The target was organic hydroperoxide resistance protein: MTIDVVYTTQSTATGGGRDGHVRSDDGRIDLDTRPPKELGGSGEGTNPEQLFSAGYAGCFLSALRLVAGKAKVKLDDATDVTVQIGIGKDSSDGGFGLTATIVGYLPGLDQSVASDLVEAAHEVCPYSKATRGNIDVDVSVKV

The starting binder was a nanobody, numbered here sequentially along its chain: DVQLVESGGGLVQPGGSLRLSCAASESISSTIFLAWYRQGPGEQRELVAVIVGPKVKIYADSVKGRFTISRDNAKNMVYLLMSNLRPEDTAVYYCNRDEKEPWGQGTQVTVSS

The two are predicted to dock like this:
Amino acid sequence: MTIDVVYTTQSTATGGGRDGHVRSDDGRIDLDTRPPKELGGSGEGTNPEQLFSAGYAGCFLSALRLVAGKAKVKLDDATDVTVQIGIGKDSSDGGFGLTATIVGYLPGLDQSVASDLVEAAHEVCPYSKATRGNIDVDVSVKV
Amino acid sequence: DVQLVESGGGLVQPGGSLRLSCAASESISSTIFLAWYRQGPGEQRELVAVIVGPKVKIYADSVKGRFTISRDNAKNMVYLLMSNLRPEDTAVYYCNRDEKEPWGQGTQVTVSS
Repeated sequence: MTIDVVYTTQSTATGGGRDGHVRSDDGRIDLDTRPPKELGGSGEGTNPEQLFSAGYAGCFLSALRLVAGKAKVKLDDATDVTVQIGIGKDSSDGGFGLTATIVGYLPGLDQSVASDLVEAAHEVCPYSKATRGNIDVDVSVKV
Repeated sequence: DVQLVESGGGLVQPGGSLRLSCAASESISSTIFLAWYRQGPGEQRELVAVIVGPKVKIYADSVKGRFTISRDNAKNMVYLLMSNLRPEDTAVYYCNRDEKEPWGQGTQVTVSS
């Protein structure tokens, strides 16, 4: 399967990477990076895990609204998606890896309908496609 | 333009079963959303079932537990297996992707004793 690219963007990291700076070419991302306090840093900046979680949450919510529209299910304005990203040692190869947990909040819907929608969003979301077969992504829903 | 041709309708007794087929003129392997709709006499067309990607299936409340949507990408087919049919399931059934014009001719399902 090839991707017919319709949009390209880039970001540049400088300094130490996790203790440095990241900037997108249009300046809409322009942030210092600092390791979190849990990993011995100052915690006074962002980190790659926060950036991944934010991108994934936005992408997933967009996918959720798309699939709900196709299924003719109206989502409450309070609907949100939370993506929790963990980083840690990978026991299978000695390196580091990510974990992901996705929780959709779909108030006012029947539990089974909300669950089907979130599962459908996971099928179509580009971030979910990128992680599929590589990391375990735990997906759940609250109504 | 992808053409979708419905078939498999007919007259059945209440409680009976039918399998509807939808043949696509082009590959559906890259088509994310495929759905069945129905239109009863004097009614608006309504969603019956949608399949999202290879496995996620979402149904209208009136048919959940009785109907099953599926797809076979190798054969370019979409199916609707209908079980425990009721008179209120009588309608012309249509297959479509994303509610795009043109709609096919549909296939008539009539459930009558």

All structures and effects described here are predictions from a structural model, plausible but unverified by experiment.

After the replacements F33D+D98Q, the predicted affinity for the target was much lower. In the starting design, F33 of CDR1 lay against the target's helical residues L66, V67 and K70, while D98 of CDR3 touched K70 and formed a salt bridge with it. The mutant gave up both an aromatic ring and that charge pair, and could not be placed reliably on the target. Either loss might have been responsible. The starting design remained the incumbent, the best design so far.

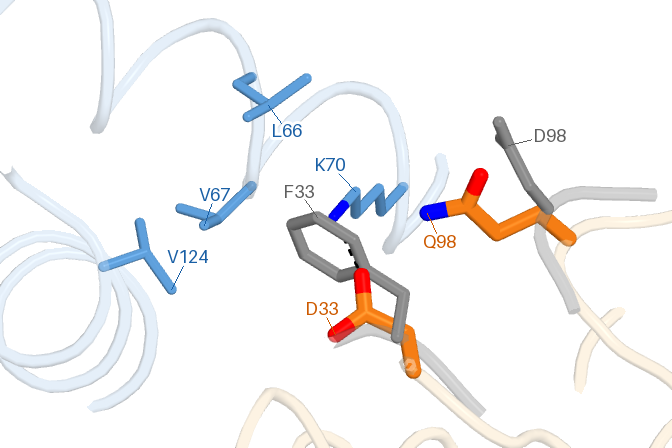
F33D+D98Q near target residues L66, V67, K70 and V124, with old side chains in gray, new ones in orange and the target's residues in blue. The close-ups each come from a single predicted structure, whose polar contacts are dashed; the discussion ignores those that don't recur across predictions.

The likely effect of G53K was that binding became weaker. G53, in CDR2, had no consistent contact with the target, and the mutant's binding position was uncertain, so contacts did not explain the result. Glycine permits backbone shapes that other residues resist, and this loop, as it then stood, may have depended on that freedom. The replacement was dropped.

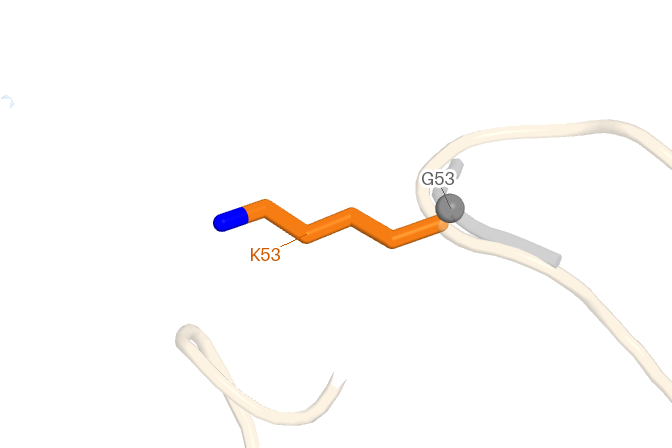
G53K, with no target residue near enough to be drawn.

With I32A, the binder was predicted to bind far less avidly. I32, in CDR1, had rested against V124 on a target helix, a pairing of two nonpolar side chains. Alanine has much less reach, and no dependable complex emerged. The penalty was large for so small a contact, suggesting that isoleucine might also have supported the shape of its own loop. I32 was retained.

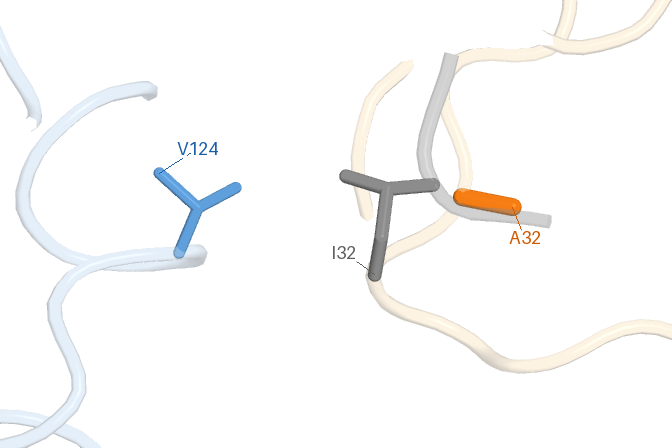
I32A beside target residue V124.

When F33I+E99K was introduced into the incumbent, modelled binding was greatly weakened. Isoleucine kept position 33 hydrophobic but lacked the broad ring that had covered the target's L66, V67 and K70. In CDR3, E99 had formed a salt bridge with K72 of a target loop, so lysine substituted a like charge for a complementary one. The mutant had no well-defined binding mode, and both replacements were discarded.

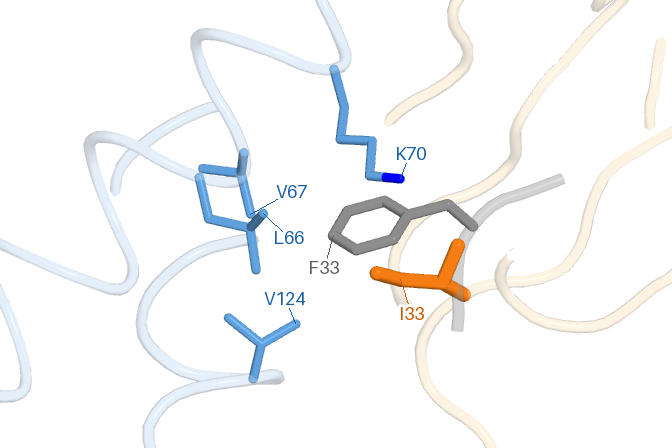
F33I with target residues L66, V67, K70 and V124.

For F33S+V50L, the model indicated impaired binding. Serine left only a small polar group where the ring had met the target helix. V50, in CDR2, had touched the target's A71, and leucine both lengthened this side chain and moved its branch point outward. With no trustworthy structure for the complex, the two effects could not be separated. The incumbent stood.

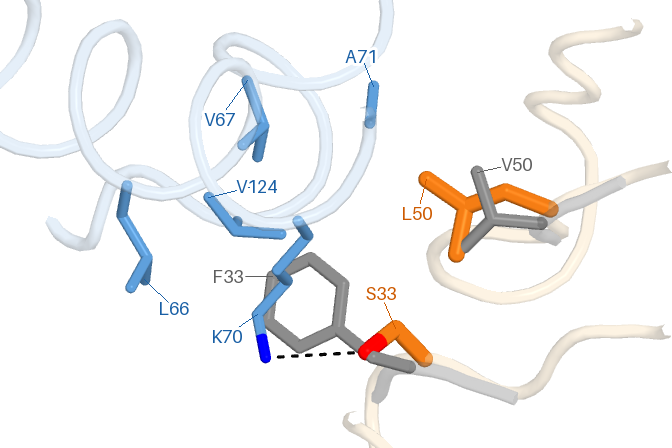
F33S+V50L with target residues L66, V67, K70, A71 and V124.

After I32Q+E99R, the computed affinity was much lower, and the binder's placement was unresolved. Glutamine put a polar amide in place of the hydrocarbon that had touched the target's V124. Arginine, like lysine before it, made position 99 positive, which would be expected to repel the target's K72. Neither replacement was kept, although both charge reversals had been tested only alongside another change.

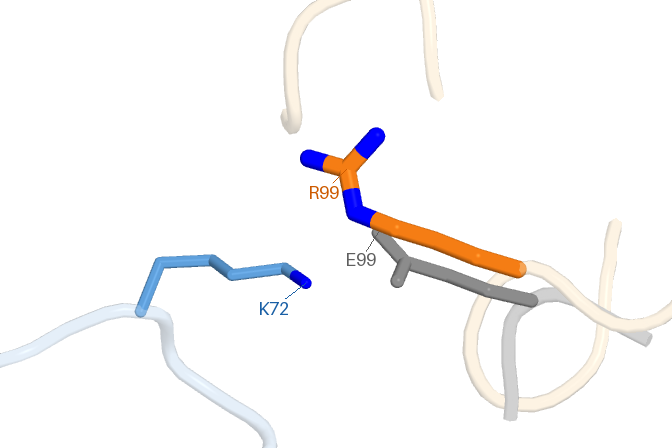
E99R near target residue K72, with the mutant laid onto the earlier design's pose.

The likely effect of D98Y was that binding became far weaker. The short aspartate had both touched the target's K70 and paired with its charge. Tyrosine is neutral and much bulkier, and its ring may have been hard to accommodate beside that lysine, though the modelled complex was too uncertain to show this. The starting design remained the incumbent.

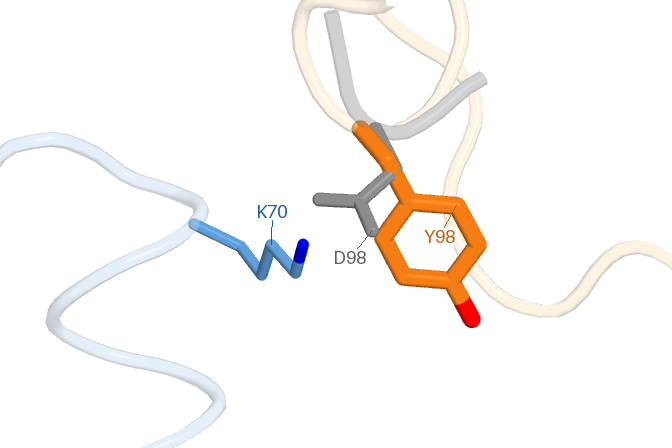
D98Y beside target residue K70.

With V50I, the binder was predicted to bind more avidly. Valine had reached only the target's A71, whereas isoleucine contacted both A71 and K70. The binder's F33 also gained a contact with the target's V124. Isoleucine preserves valine's branching near the backbone and adds one carbon, which probably filled space against the helix. A lysine can be a useful partner for such a residue, because its charged tip sits on a hydrocarbon stem. This mutant became the incumbent.

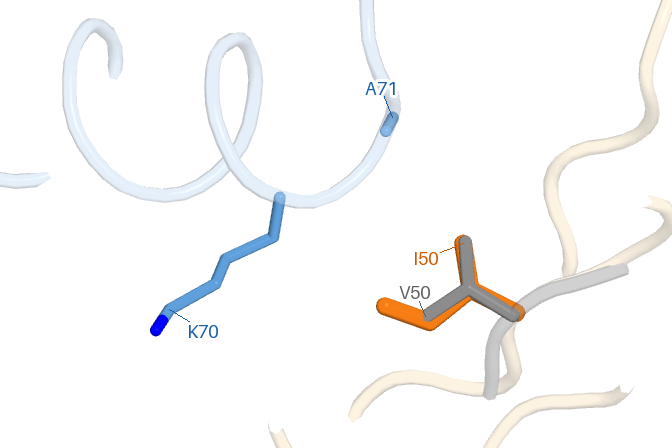
V50I with target residues K70 and A71.

When I32Y was introduced into the new incumbent, predicted binding was weakened. I32 now only grazed the target's V124, whereas tyrosine packed against it and made a hydrogen bond to the backbone of the target's E123. The added contacts therefore did not account for the outcome. The larger ring may have carried a cost in loop shape or in displacing water from polar groups. I32 was retained.

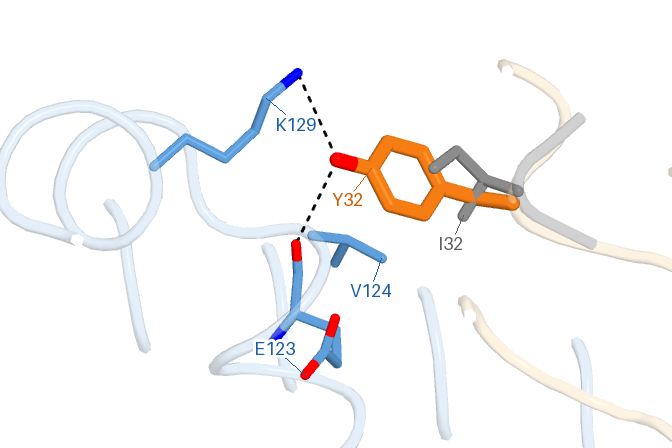
I32Y with target residues E123, V124 and K129.

For F33H+K57R, the model indicated severely impaired binding and gave no reliable arrangement of the complex. F33 had been covering the target's L66, V67, K70 and V124. Histidine kept a ring, but a smaller and more polar one, presumably less suited to that largely nonpolar patch. K57, in CDR2, had only brushed the target's D116, and arginine preserved its charge. Position 33 was thus the likelier cause, though it was not isolated. Both replacements were dropped.

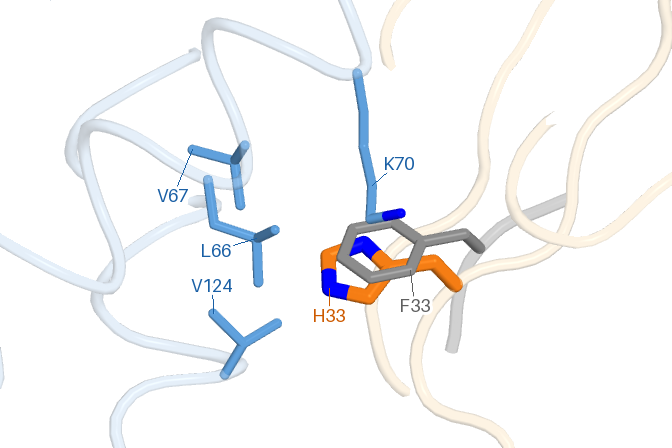
F33H with target residues L66, V67, K70 and V124.

After I58M+D98T, the predicted affinity was higher. I58, in CDR2, had contacted the target's A71 and D116, and the longer, flexible methionine kept both while also reaching the nonpolar L117. At position 98, threonine exchanged the salt bridge with the target's K70 for a hydrogen bond and direct packing. A negative charge was evidently not essential there, and a small polar residue could serve. The gain could not be assigned to either replacement, and both passed into the new incumbent.

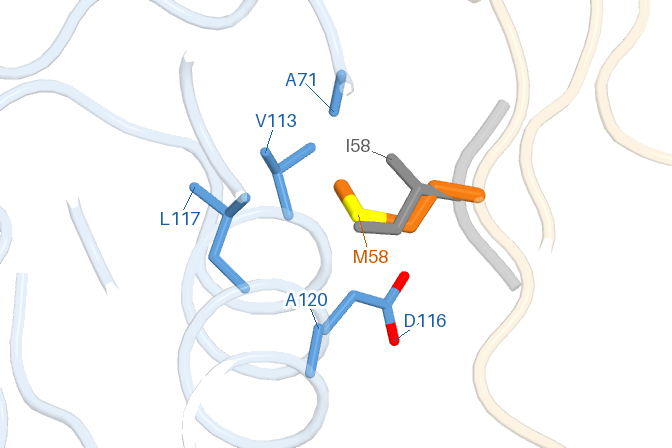
I58M with target residues A71, V113, D116, L117 and A120.

The likely effect of I32G+I50V was that binding became much weaker, with no settled position for the binder. Glycine removed a side chain that only skimmed the target's V124, but it may also have loosened CDR1. Valine shortened the side chain that had reached the target's K70. Both changes resembled ones the model had already disfavored, alanine at 32 and valine relative to isoleucine at 50, and neither was kept.

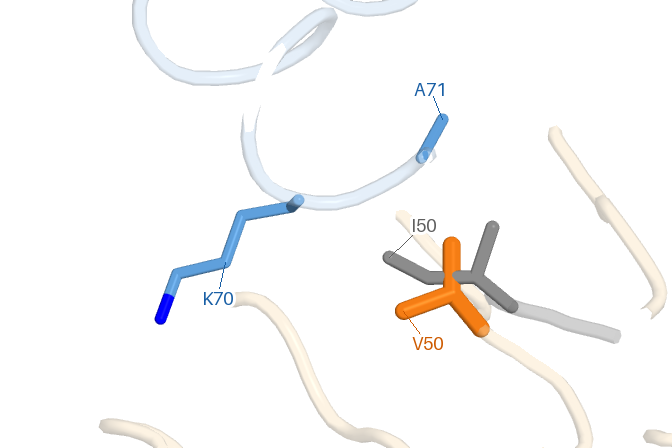
I50V with target residues K70 and A71.

With G53K+P54E, the binder was predicted to bind more avidly. Both original CDR2 residues had made only glancing contact with the target's helical E123. K53 now lay against E123, formed a salt bridge with it and hydrogen-bonded to its backbone, and the binder's K55 came to rest on E123 as well. E54 had no persistent target contact. Since G53K alone had been unfavorable, removing the rigid proline may have let the loop present the lysine, although the replacements inherited at 50, 58 and 98 could also have mattered. This mutant became the incumbent.

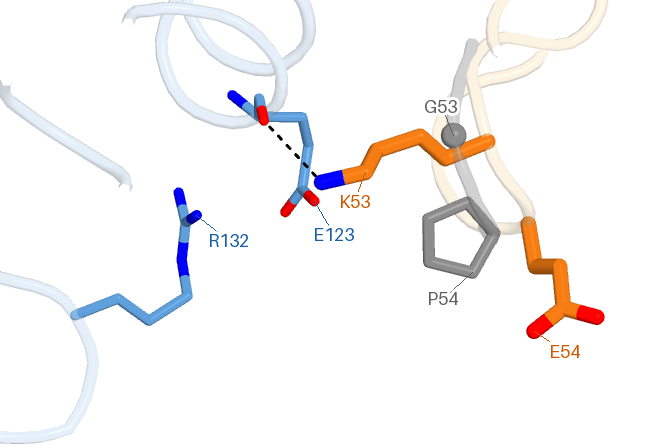
G53K+P54E with target residues E123 and R132.

When I50V+E99D was introduced into the incumbent, modelled binding was weakened. Valine kept the contact with the target's A71 but lost the one with K70. Aspartate, although shorter than glutamate, still formed the salt bridge with the target's K72. The lost packing was the more evident explanation, in agreement with the earlier test of V50I alone, but a cost from the shorter acid could not be excluded. I50 and E99 were retained.

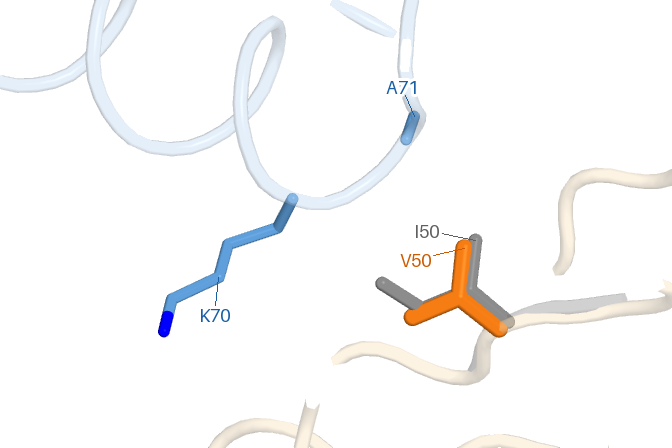
I50V with target residues K70 and A71.

For K53H+E99Q, the model indicated greatly impaired binding. K53 had engaged the target's E123 through packing, a hydrogen bond and a salt bridge, and histidine is shorter and mostly uncharged at neutral pH. Glutamine kept the length of E99 but not the charge that had paired with the target's K72. The mutant thus put two salt bridges at risk at once, and no credible complex was obtained. The incumbent was unchanged.

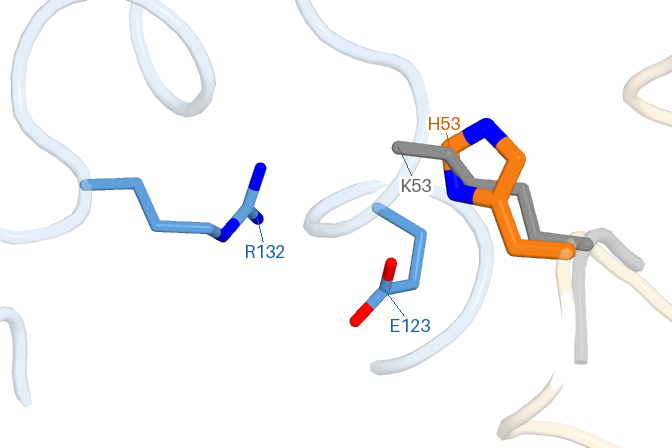
K53H with target residues E123 and R132.

After F33R+I50W, the computed affinity was much lower, and the binder's position could not be established. Arginine brought a positive charge to the site where F33 had met the target's L66, V67 and positively charged K70. Tryptophan probably needed more room than isoleucine had occupied against the target's K70 and A71. Either could have disturbed the fit to this helix, and both were discarded.

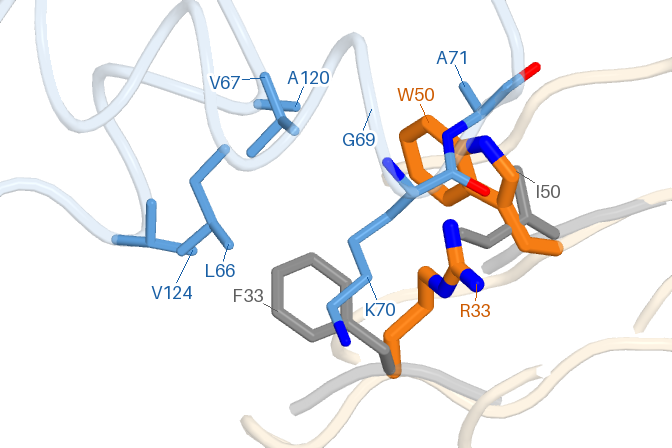
F33R+I50W, laid onto the earlier design's pose, with target residues including L66, V67, K70, A71 and V124.

The likely effect of I32V+F33D was that binding became far weaker. Valine, like isoleucine, made only marginal contact with the target's V124. D33 still touched the target's K70 and gained a salt bridge with it, but lost the ring's contacts with L66 and V67. Elsewhere, the binder's K53 lost its salt bridge with E123, and T98 its hydrogen bond to K70. The new charge pair apparently could not make up for these losses, though the share due to I32V was unknown. The incumbent stood.

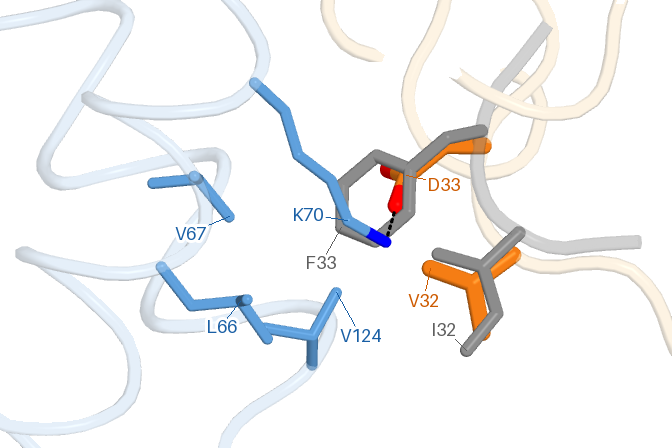
I32V+F33D with target residues L66, V67, K70 and V124.

The best design overall carried V50I+G53K+P54E+I58M+D98T. It had a confidently modelled interface and was predicted to bind far better than the starting nanobody.

Its sequence was: DVQLVESGGGLVQPGGSLRLSCAASESISSTIFLAWYRQGPGEQRELVAIIVKEKVKMYADSVKGRFTISRDNAKNMVYLLMSNLRPEDTAVYYCNRTEKEPWGQGTQVTVSS

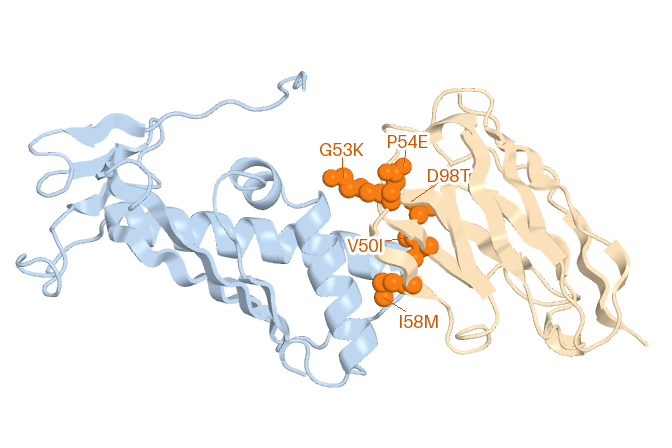
The whole final complex, with the target in pale blue, the binder in pale orange and side chains that differ from the start as orange spheres.

Taken together, the predictions favored well-fitted nonpolar side chains on the target's helices. These were phenylalanine at binder position 33 against L66, V67 and K70, isoleucine at 50 against K70 and A71, and methionine at 58, introduced together with T98, against A71, D116 and L117. The binder's L47, V52 and V56 added packing but were never varied. Around these, the model favored polar partners for the target's charges: lysine at 53 for E123, successful only when accompanied by E54, a small hydrogen-bonding residue at 98 for K70, and an acid at 99 for K72. The binder's K100 remained close to the like-charged K70, a possible liability that went untested.

The predictions argued against replacing I32, despite its slight contact, against valine at 50 and against a bulky ring at 98. They also disfavored every mutant that gave up F33 or the negative charge at 99, although those changes were always made in pairs. An extra hydrogen bond or salt bridge was not enough in itself, and the favored designs added contacts while keeping the nonpolar packing intact.